A hydrophobic protein surface poses a problem of fit. Burying nonpolar side chains releases ordered water, but the shapes must match, and any polar group buried along the way needs a partner. The site here, on a polyketide cyclase from a Paracoccaceae bacterium, presents aromatic and aliphatic side chains on helices and strands, with charged residues among them. The binder is a nanobody of 113 residues. All structures and binding changes described here are computed, not measured.

Target sequence: MCSDFTSIRQNYDRALVAELPGGRTAYSYDGIDEFWMGLRASFPNAKFEVHHTIGLDEKMLSPRSAIRWSLSGKHDGLGAFGKPTGADVYIMGISHAEFGPRGIRREFTVFDEVAIWKQILLHSGEV

Starting binder sequence: QVQLQESGGGLVQPGGSLRLSCAASGTTLSLFALGWYRQAPGKERELVASIAFGVFPDYAESVEGRFTISRDNVKNTLYLQMNSLKPEDTAMYYCRDYRRGSWGQGTQVTVSS

Modelled complex:
Amino acid sequence: MCSDFTSIRQNYDRALVAELPGGRTAYSYDGIDEFWMGLRASFPNAKFEVHHTIGLDEKMLSPRSAIRWSLSGKHDGLGAFGKPTGADVYIMGISHAEFGPRGIRREFTVFDEVAIWKQILLHSGEV
Amino acid sequence: QVQLQESGGGLVQPGGSLRLSCAASGTTLSLFALGWYRQAPGKERELVASIAFGVFPDYAESVEGRFTISRDNVKNTLYLQMNSLKPEDTAMYYCRDYRRGSWGQGTQVTVSS
């Protein structure tokens, strides 16, 4: 148990910062994981699709990458977006990561959370 | 520099199962996007399964329902559970963190009738 936490901590950059939708900031792997698990929990059966990836094209060791992705499916789980409603939602996002020699140093994710809520509320009216 | 080591390959009968492992040293596997690729002799390397942010799996049509990608955050290890193996699955299997980097040596899976 204790060695597992120590190992995890050694694999992350000390200055880890993740900028997440809604102005939310996470300073640890656990915070980032909680964010993504919350999204997955709301849409557990949704199709996640990576549409484009860009790696580092500067002459440095793979320090950056970005992906453009989408998540499409039903709001059929209890998670970041409350009780399931059955609404069909489409989420398009962009995520960028900077990597230091000791691991993830910065992560940036954008998608339109308000549009997700709009899709849910317009569908349900009865939430 | 990410260093990835694949393991778990071997010789198996059709219909059998194998679990591939991909361990990272010197850094944590990316939460970002991870994948398993395979390359059969004389063929292009192809994506078999991917998992984004540790929680969003996706699969090639040829392996859907038979293979399962997963990540163990505690062990910093990516897995590919391969069930109902067919001779067509014979290939060298590689794991990849989508950060730019070189391919590892891979692990051979041979399904022999």

Numbering runs sequentially along each chain, not by an antibody scheme. At the start, the binder's Phe32 in CDR1 lies against the target's strands, while its Phe53 and Phe56 in CDR2 meet the target's Trp36 and Phe48. Each step makes one mutation in the parent, the best design so far.

## Step 1: Arg99 to Leu

With Arg99 to Leu in CDR3, predicted binding rises. The binder's arginine packs only against the target's Phe99. Leucine keeps that contact, adds the target's Ser65, Ala66 and Ala97, and hydrogen-bonds to Ser65 through the backbone. A compact nonpolar side chain probably suits this uncharged patch better than a long, charged one. The whole binder also shifts, bringing its Tyr98 onto the target's Val50 and moving its Phe32 off Ser65 and Ala66, so the benefit may not be purely local. Leu99 is carried forward.

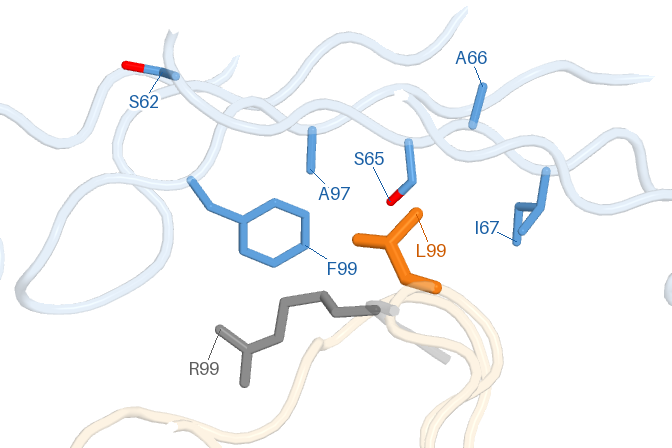
Arg99 to Leu near the target's Ser65, Ala66, Ala97 and Phe99, with the old side chain gray, the new one orange and target residues blue. In every panel, a dashed line is a polar contact in that particular model; the text counts only contacts that most of the models share.

## Step 2: Asp58 to Asn

Asp58 to Asn in CDR2 leaves the modelled binder about as sticky toward the target as before. Aspartate forms a salt bridge with the target's Lys47, whereas neutral asparagine only grazes Lys47 and Phe48. Salt bridges exposed to water often contribute little, which may be the case here. The parent keeps Asp58.

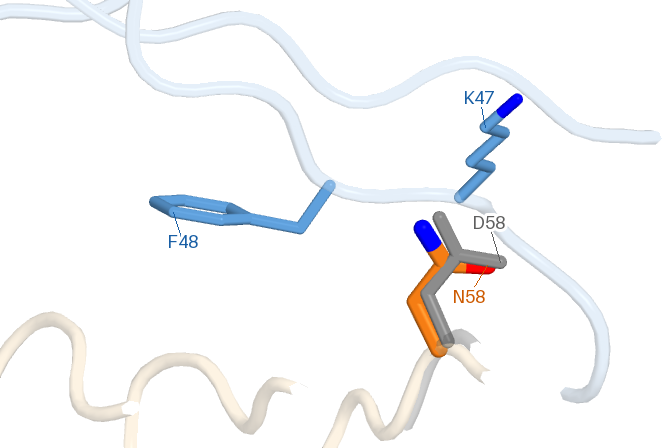
Asp58 to Asn beside the target's Lys47 and Phe48.

## Step 3: Arg100 to Ser

As a result of Arg100 to Ser in CDR3, predicted affinity is neither gained nor lost. Arginine rests on the target's Phe99, while the short serine just brushes the target's Ser65. That ring contact appears dispensable in this parent, which stays unchanged.

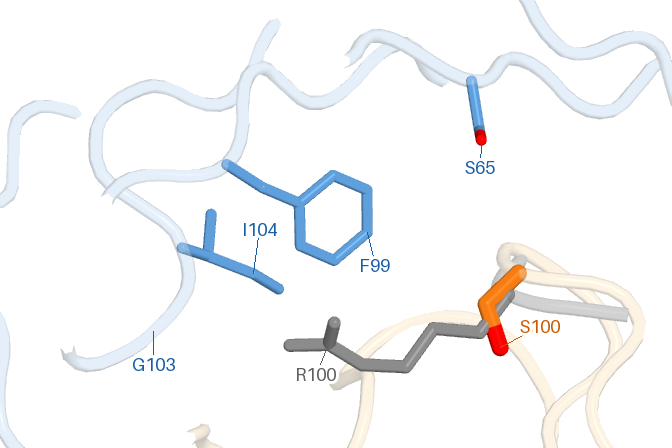
Arg100 to Ser, with the target's Ser65, Phe99, Gly103 and Ile104.

## Step 4: Val55 to Gln

Val55 to Gln in CDR2 brings no real departure from the parent's computed affinity. Both side chains pack against the target's helical Trp36, Met37 and Arg40, and the backbone hydrogen bond to Arg40 survives. Glutamine adds a hydrogen bond to the target's Asp33, while the binder's Leu31 loses touch with the target's Ile32. A new hydrogen bond replaces bonds to water, so its net value can be small. Val55 stays.

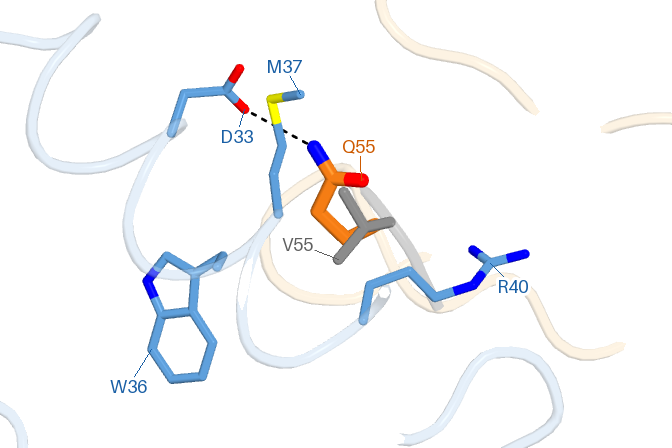
Val55 to Gln against the target's Asp33, Trp36, Met37 and Arg40.

## Step 5: Leu99 to Val

Following Leu99 to Val, predicted binding is essentially unaltered. The shorter valine retains the target's Phe99 but gives up Ser65, Ala66 and Ala97, including the backbone hydrogen bond. This refines the reading of step 1: having a modest, uncharged aliphatic side chain may matter more than leucine's particular contacts. The parent keeps Leu99.

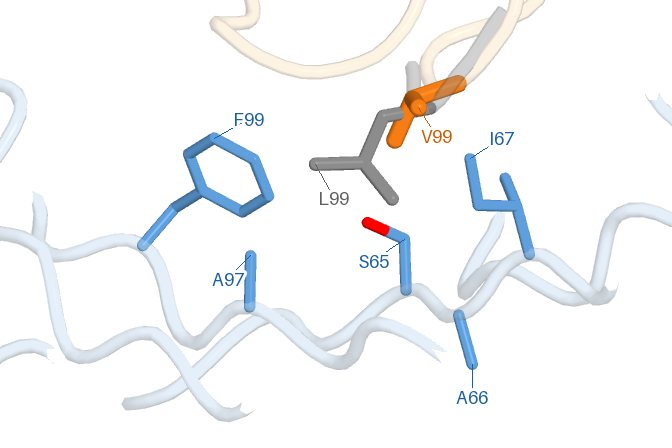
Leu99 to Val, with the target's Ser65, Ala66, Ile67, Ala97 and Phe99.

## Step 6: Leu31 to Tyr

For the Leu31 to Tyr variant in CDR1, binding is predicted to improve. Leucine touches the target's Tyr29 and Ile32, and tyrosine keeps only Ile32, so the contacts do not explain the gain. Tyrosine does offer a broad ring with a polar tip, plausibly useful where nonpolar and charged residues mix. Tyr31 joins Leu99 in the parent.

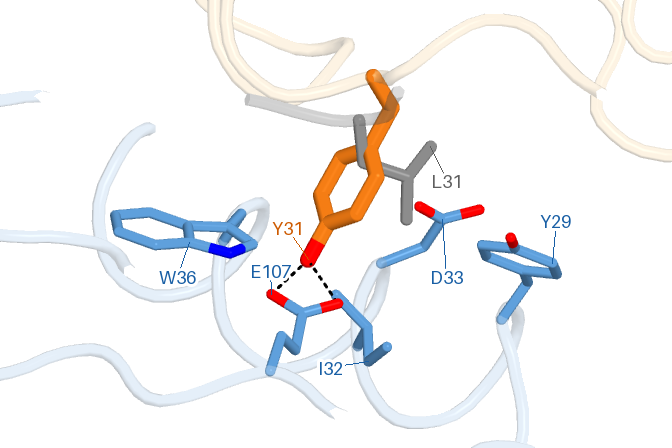
Leu31 to Tyr among the target's Tyr29, Ile32, Asp33, Trp36 and Glu107.

## Step 7: Phe53 to Lys

With Phe53 to Lys in CDR2, predicted binding drops sharply. Phenylalanine sits in an aromatic cluster formed by the target's Trp36, Phe48 and Trp69. With lysine, the binder has no reliably modelled placement, so no new contacts can be described. Removing a ring and introducing a charge into such nonpolar surroundings is probably costly on both counts. Phe53 stays.

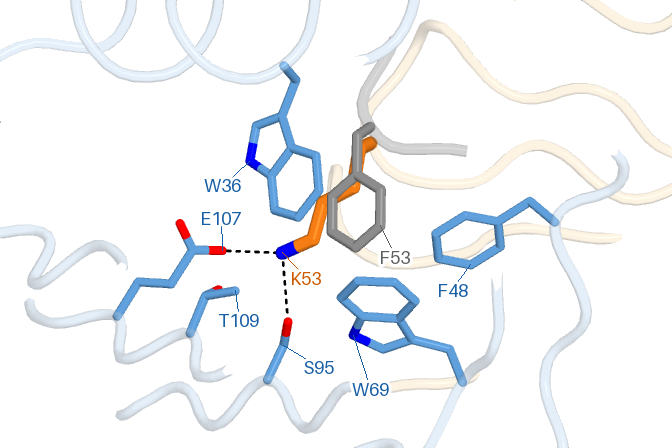
Phe53 to Lys, with target residues including Trp36, Phe48 and Trp69.

## Step 8: Pro57 to Ile

Pro57 to Ile in CDR2 renders the modelled binder stickier toward the target. Neither residue makes a lasting contact with the target, so the effect looks indirect. Proline restricts the backbone, and replacing it may let the loop settle differently.

The binder's Phe56 gains packing on the target's Trp36, its Asp58 hydrogen-bonds to the backbone of the target's Phe48, and its Tyr31 reaches the target's Ile104. In exchange, the binder's Phe53 leaves Trp69, and its Thr27 and Asn73 lose hydrogen bonds to the target. Ile57 is carried forward with Tyr31 and Leu99.

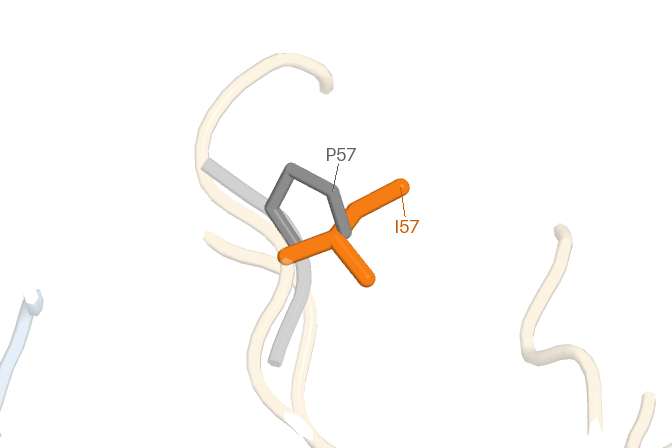
Pro57 to Ile, with no target residue close enough to be drawn.

## Step 9: Ala52 to Val

As a result of Ala52 to Val in CDR2, much predicted affinity is lost. Both residues pack on the target's Phe48, so the two extra carbons find no new partner. The binder's Asp58 loses both Lys47 and the backbone of Phe48, although its Phe53 regains the target's Trp69. The likely cause is crowding: a branched side chain in a space suited to a methyl group displaces its neighbors. Ala52 stays.

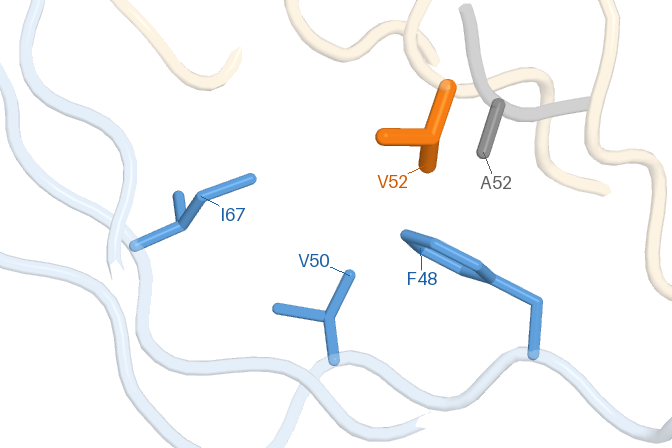
Ala52 to Val beside the target's Phe48, Val50 and Ile67.

## Step 10: Leu99 to Phe

Leu99 to Phe brings a steep decline from the parent's computed affinity. Phenylalanine keeps leucine's contacts with the target's Ser65, Ala66 and Phe99, including the hydrogen bond, and adds Ile67 and Ala97. The contacts alone do not account for the loss. Since both leucine and valine are accommodated, the rigid ring may be too bulky to seat comfortably. The parent keeps Leu99.

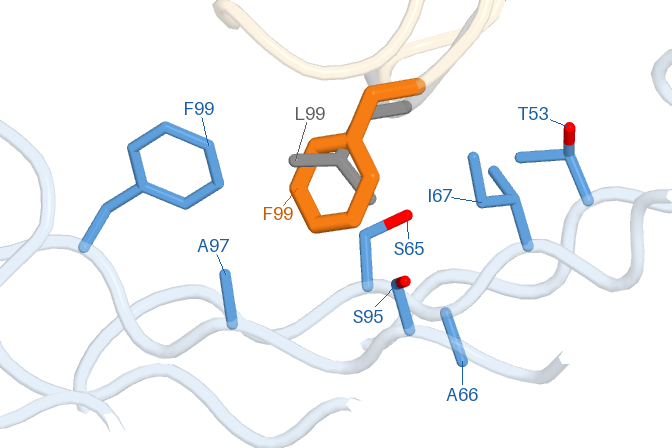
Leu99 to Phe, with target residues including Ser65, Ala66, Ile67, Ala97 and Phe99.

## Step 11: Arg100 to Leu

Following Arg100 to Leu, modelled binding is much the same. Leucine packs on the target's Phe99 just as arginine does. As with serine, removing the positive charge appears to cost little. Arg100 stays.

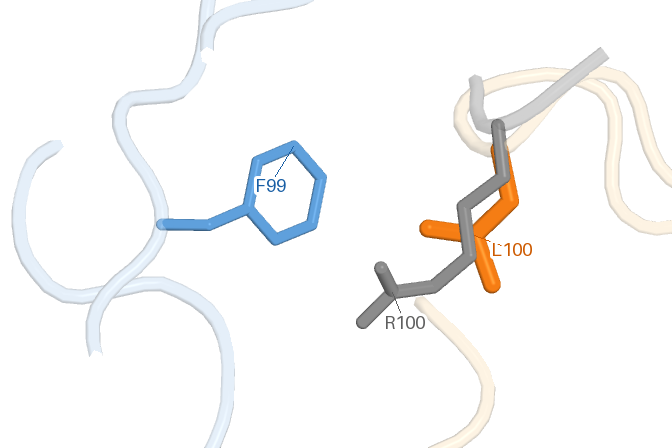
Arg100 to Leu next to the target's Phe99.

## Step 12: Leu99 to Arg

For the Leu99 to Arg variant, binding is expected to deteriorate severely. Restoring the starting residue leaves only the target's Phe99 in contact, and the binder shifts. Its Asp58 and Tyr98 lose hydrogen bonds to the target's Phe48 and Thr53, respectively, and its Arg100 leaves Phe99. Valine gets by with the same lone contact, so arginine's charge or length is the likelier problem. Leu99 stays.

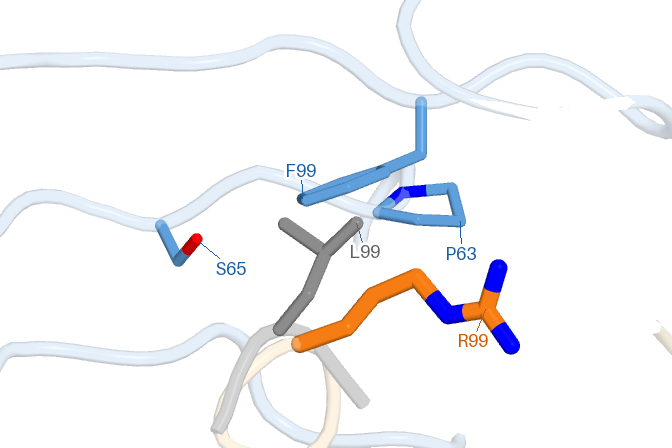
Leu99 to Arg near the target's Pro63, Ser65 and Phe99, with the old binder laid onto the new pose.

## Step 13: Arg100 to Lys

With Arg100 to Lys, predicted binding stays level. Lysine keeps the positive charge and the packing on the target's Phe99, so arginine's guanidinium group seems to have no special role. The parent is unchanged.

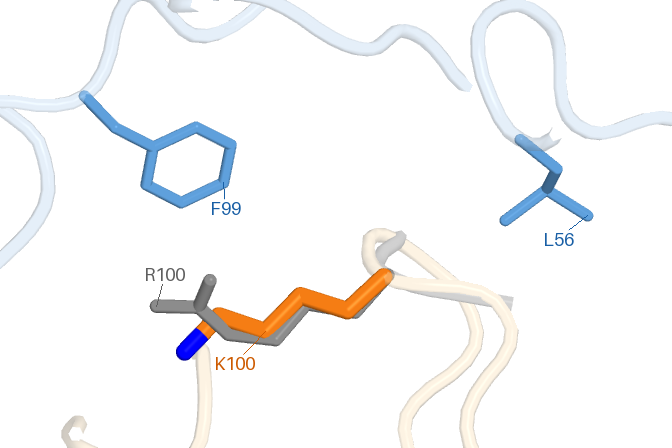
Arg100 to Lys, with the target's Leu56 and Phe99.

## Step 14: Arg100 to Ala

Arg100 to Ala renders the modelled binder less sticky toward the target. Alanine makes no lasting contact in place of the one with the target's Phe99. Farther away, the binder's Tyr31 loses Ile104 and its Phe56 loses Trp36. Side-chain length cannot be the whole explanation, because serine is tolerated in step 3. That step uses an earlier parent, however, so a longer side chain may matter only in the present arrangement. Arg100 stays.

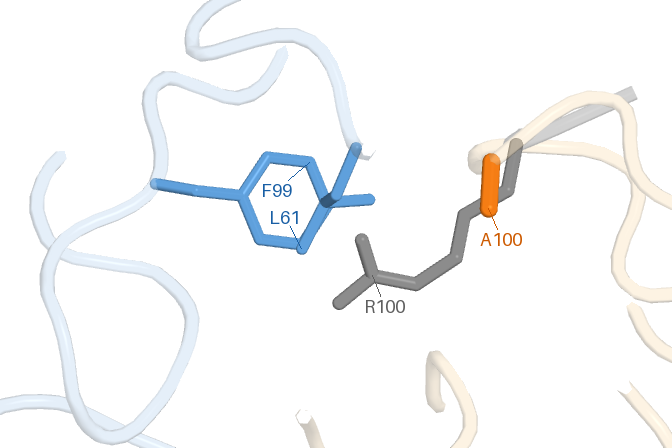
Arg100 to Ala, with the target's Leu61 and Phe99.

## Step 15: Ala52 to Leu

As a result of Ala52 to Leu, predicted affinity falls a long way. Leucine, like alanine, packs only on the target's Phe48. The binder's Asp58 again loses its hydrogen bond to that residue's backbone, and its Phe56 comes off Trp36. Two differently shaped side chains now give similar losses, strengthening the inference that space here is tight. Ala52 stays.

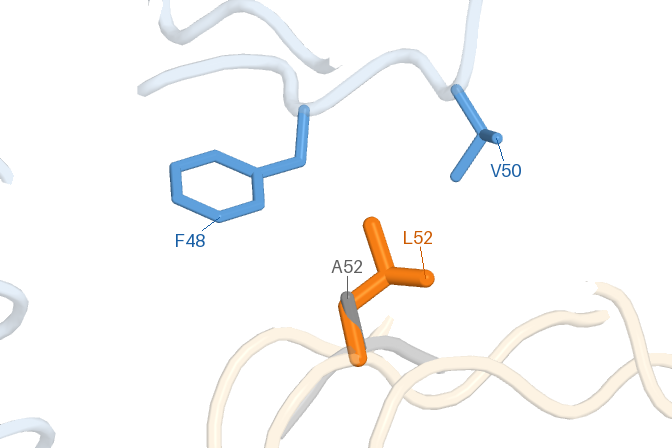
Ala52 to Leu beside the target's Phe48 and Val50.

## Step 16: Ala33 to Trp

Ala33 to Trp in CDR1 brings a decline from the parent's computed affinity. Alanine only skims the target's Phe48, Val50 and Ile67, whereas tryptophan packs on Val50 and Thr53. The binder's Tyr98 loses Val50, and its Asp58 loses Lys47 and the Phe48 backbone. New contacts from the binder's Thr27, Thr28 and Ser30 evidently do not compensate. The ring seems to claim space at the expense of existing interactions. Ala33 stays.

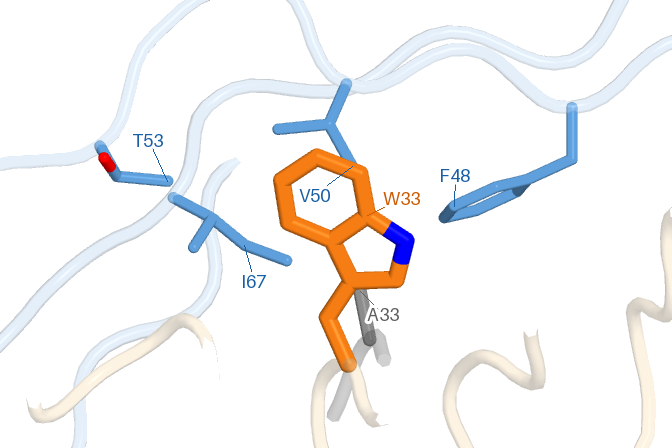
Ala33 to Trp, with the target's Phe48, Val50, Thr53 and Ile67.

## Step 17: Ala33 to Leu

Following Ala33 to Leu, predicted binding is greatly reduced. Leucine makes only glancing contact with the target's Thr53 and Ile67, and the binder shifts. Its Tyr31 loses both the packing on the target's Ile32 and a hydrogen bond to Glu107. Leucine fares worse than the larger tryptophan, so the penalty does not simply follow size. Both may disturb the fit, with tryptophan recovering something through its own packing. The parent keeps Ala33.

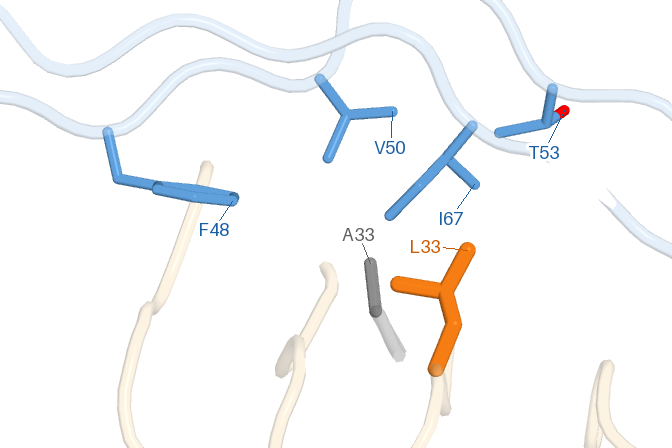
Ala33 to Leu, with the target's Phe48, Val50, Thr53 and Ile67.

## The final design

The best design overall carries Leu31 to Tyr, Pro57 to Ile and Arg99 to Leu. It is predicted to bind far better than the starting nanobody, and its interface is modelled with confidence.

Final binder sequence: QVQLQESGGGLVQPGGSLRLSCAASGTTLSYFALGWYRQAPGKERELVASIAFGVFIDYAESVEGRFTISRDNVKNTLYLQMNSLKPEDTAMYYCRDYLRGSWGQGTQVTVSS

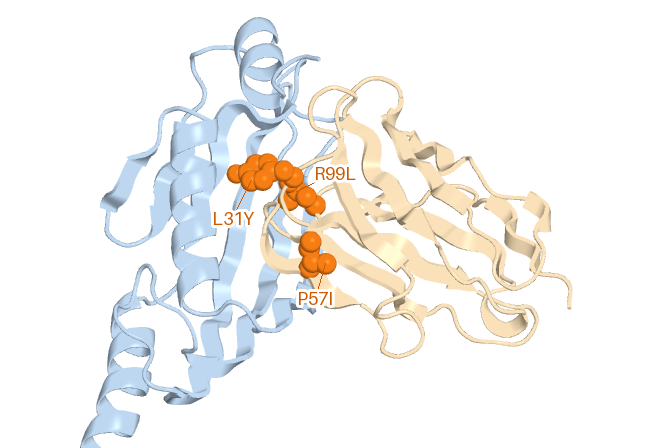
The final complex, with the target pale blue, the binder pale orange and the side chains that differ from the start as orange spheres.

## What this target wants from a binder

The predictions favor an aromatic core. The binder's Phe53 and Phe56 cover the target's Trp36 and Phe48, while its Phe32 lies across Ile67, Ser95, His96 and Ala97. Of these three, only Phe53 is tested by mutation, so the case for the others rests on their contacts. Beside them, tyrosine is favored at binder position 31, where it finally packs on the target's Ile32 and Ile104 and hydrogen-bonds to Glu107.

Binder position 99 does best with a modest aliphatic side chain, leucine or valine, against the target's Phe99. Positions 33 and 52 favor alanine over every larger residue tried. At position 57, isoleucine is preferred to proline, probably through loop shape. Positions 55 and 58 accept the polar substitutions tried, and position 100 accepts several side chains, though alanine lowers predicted binding.

The predictions argue against lysine at binder position 53, arginine or phenylalanine at 99, and added bulk at 33 or 52. On this surface, extra contacts seem to help only when the rest of the binder can stay well seated.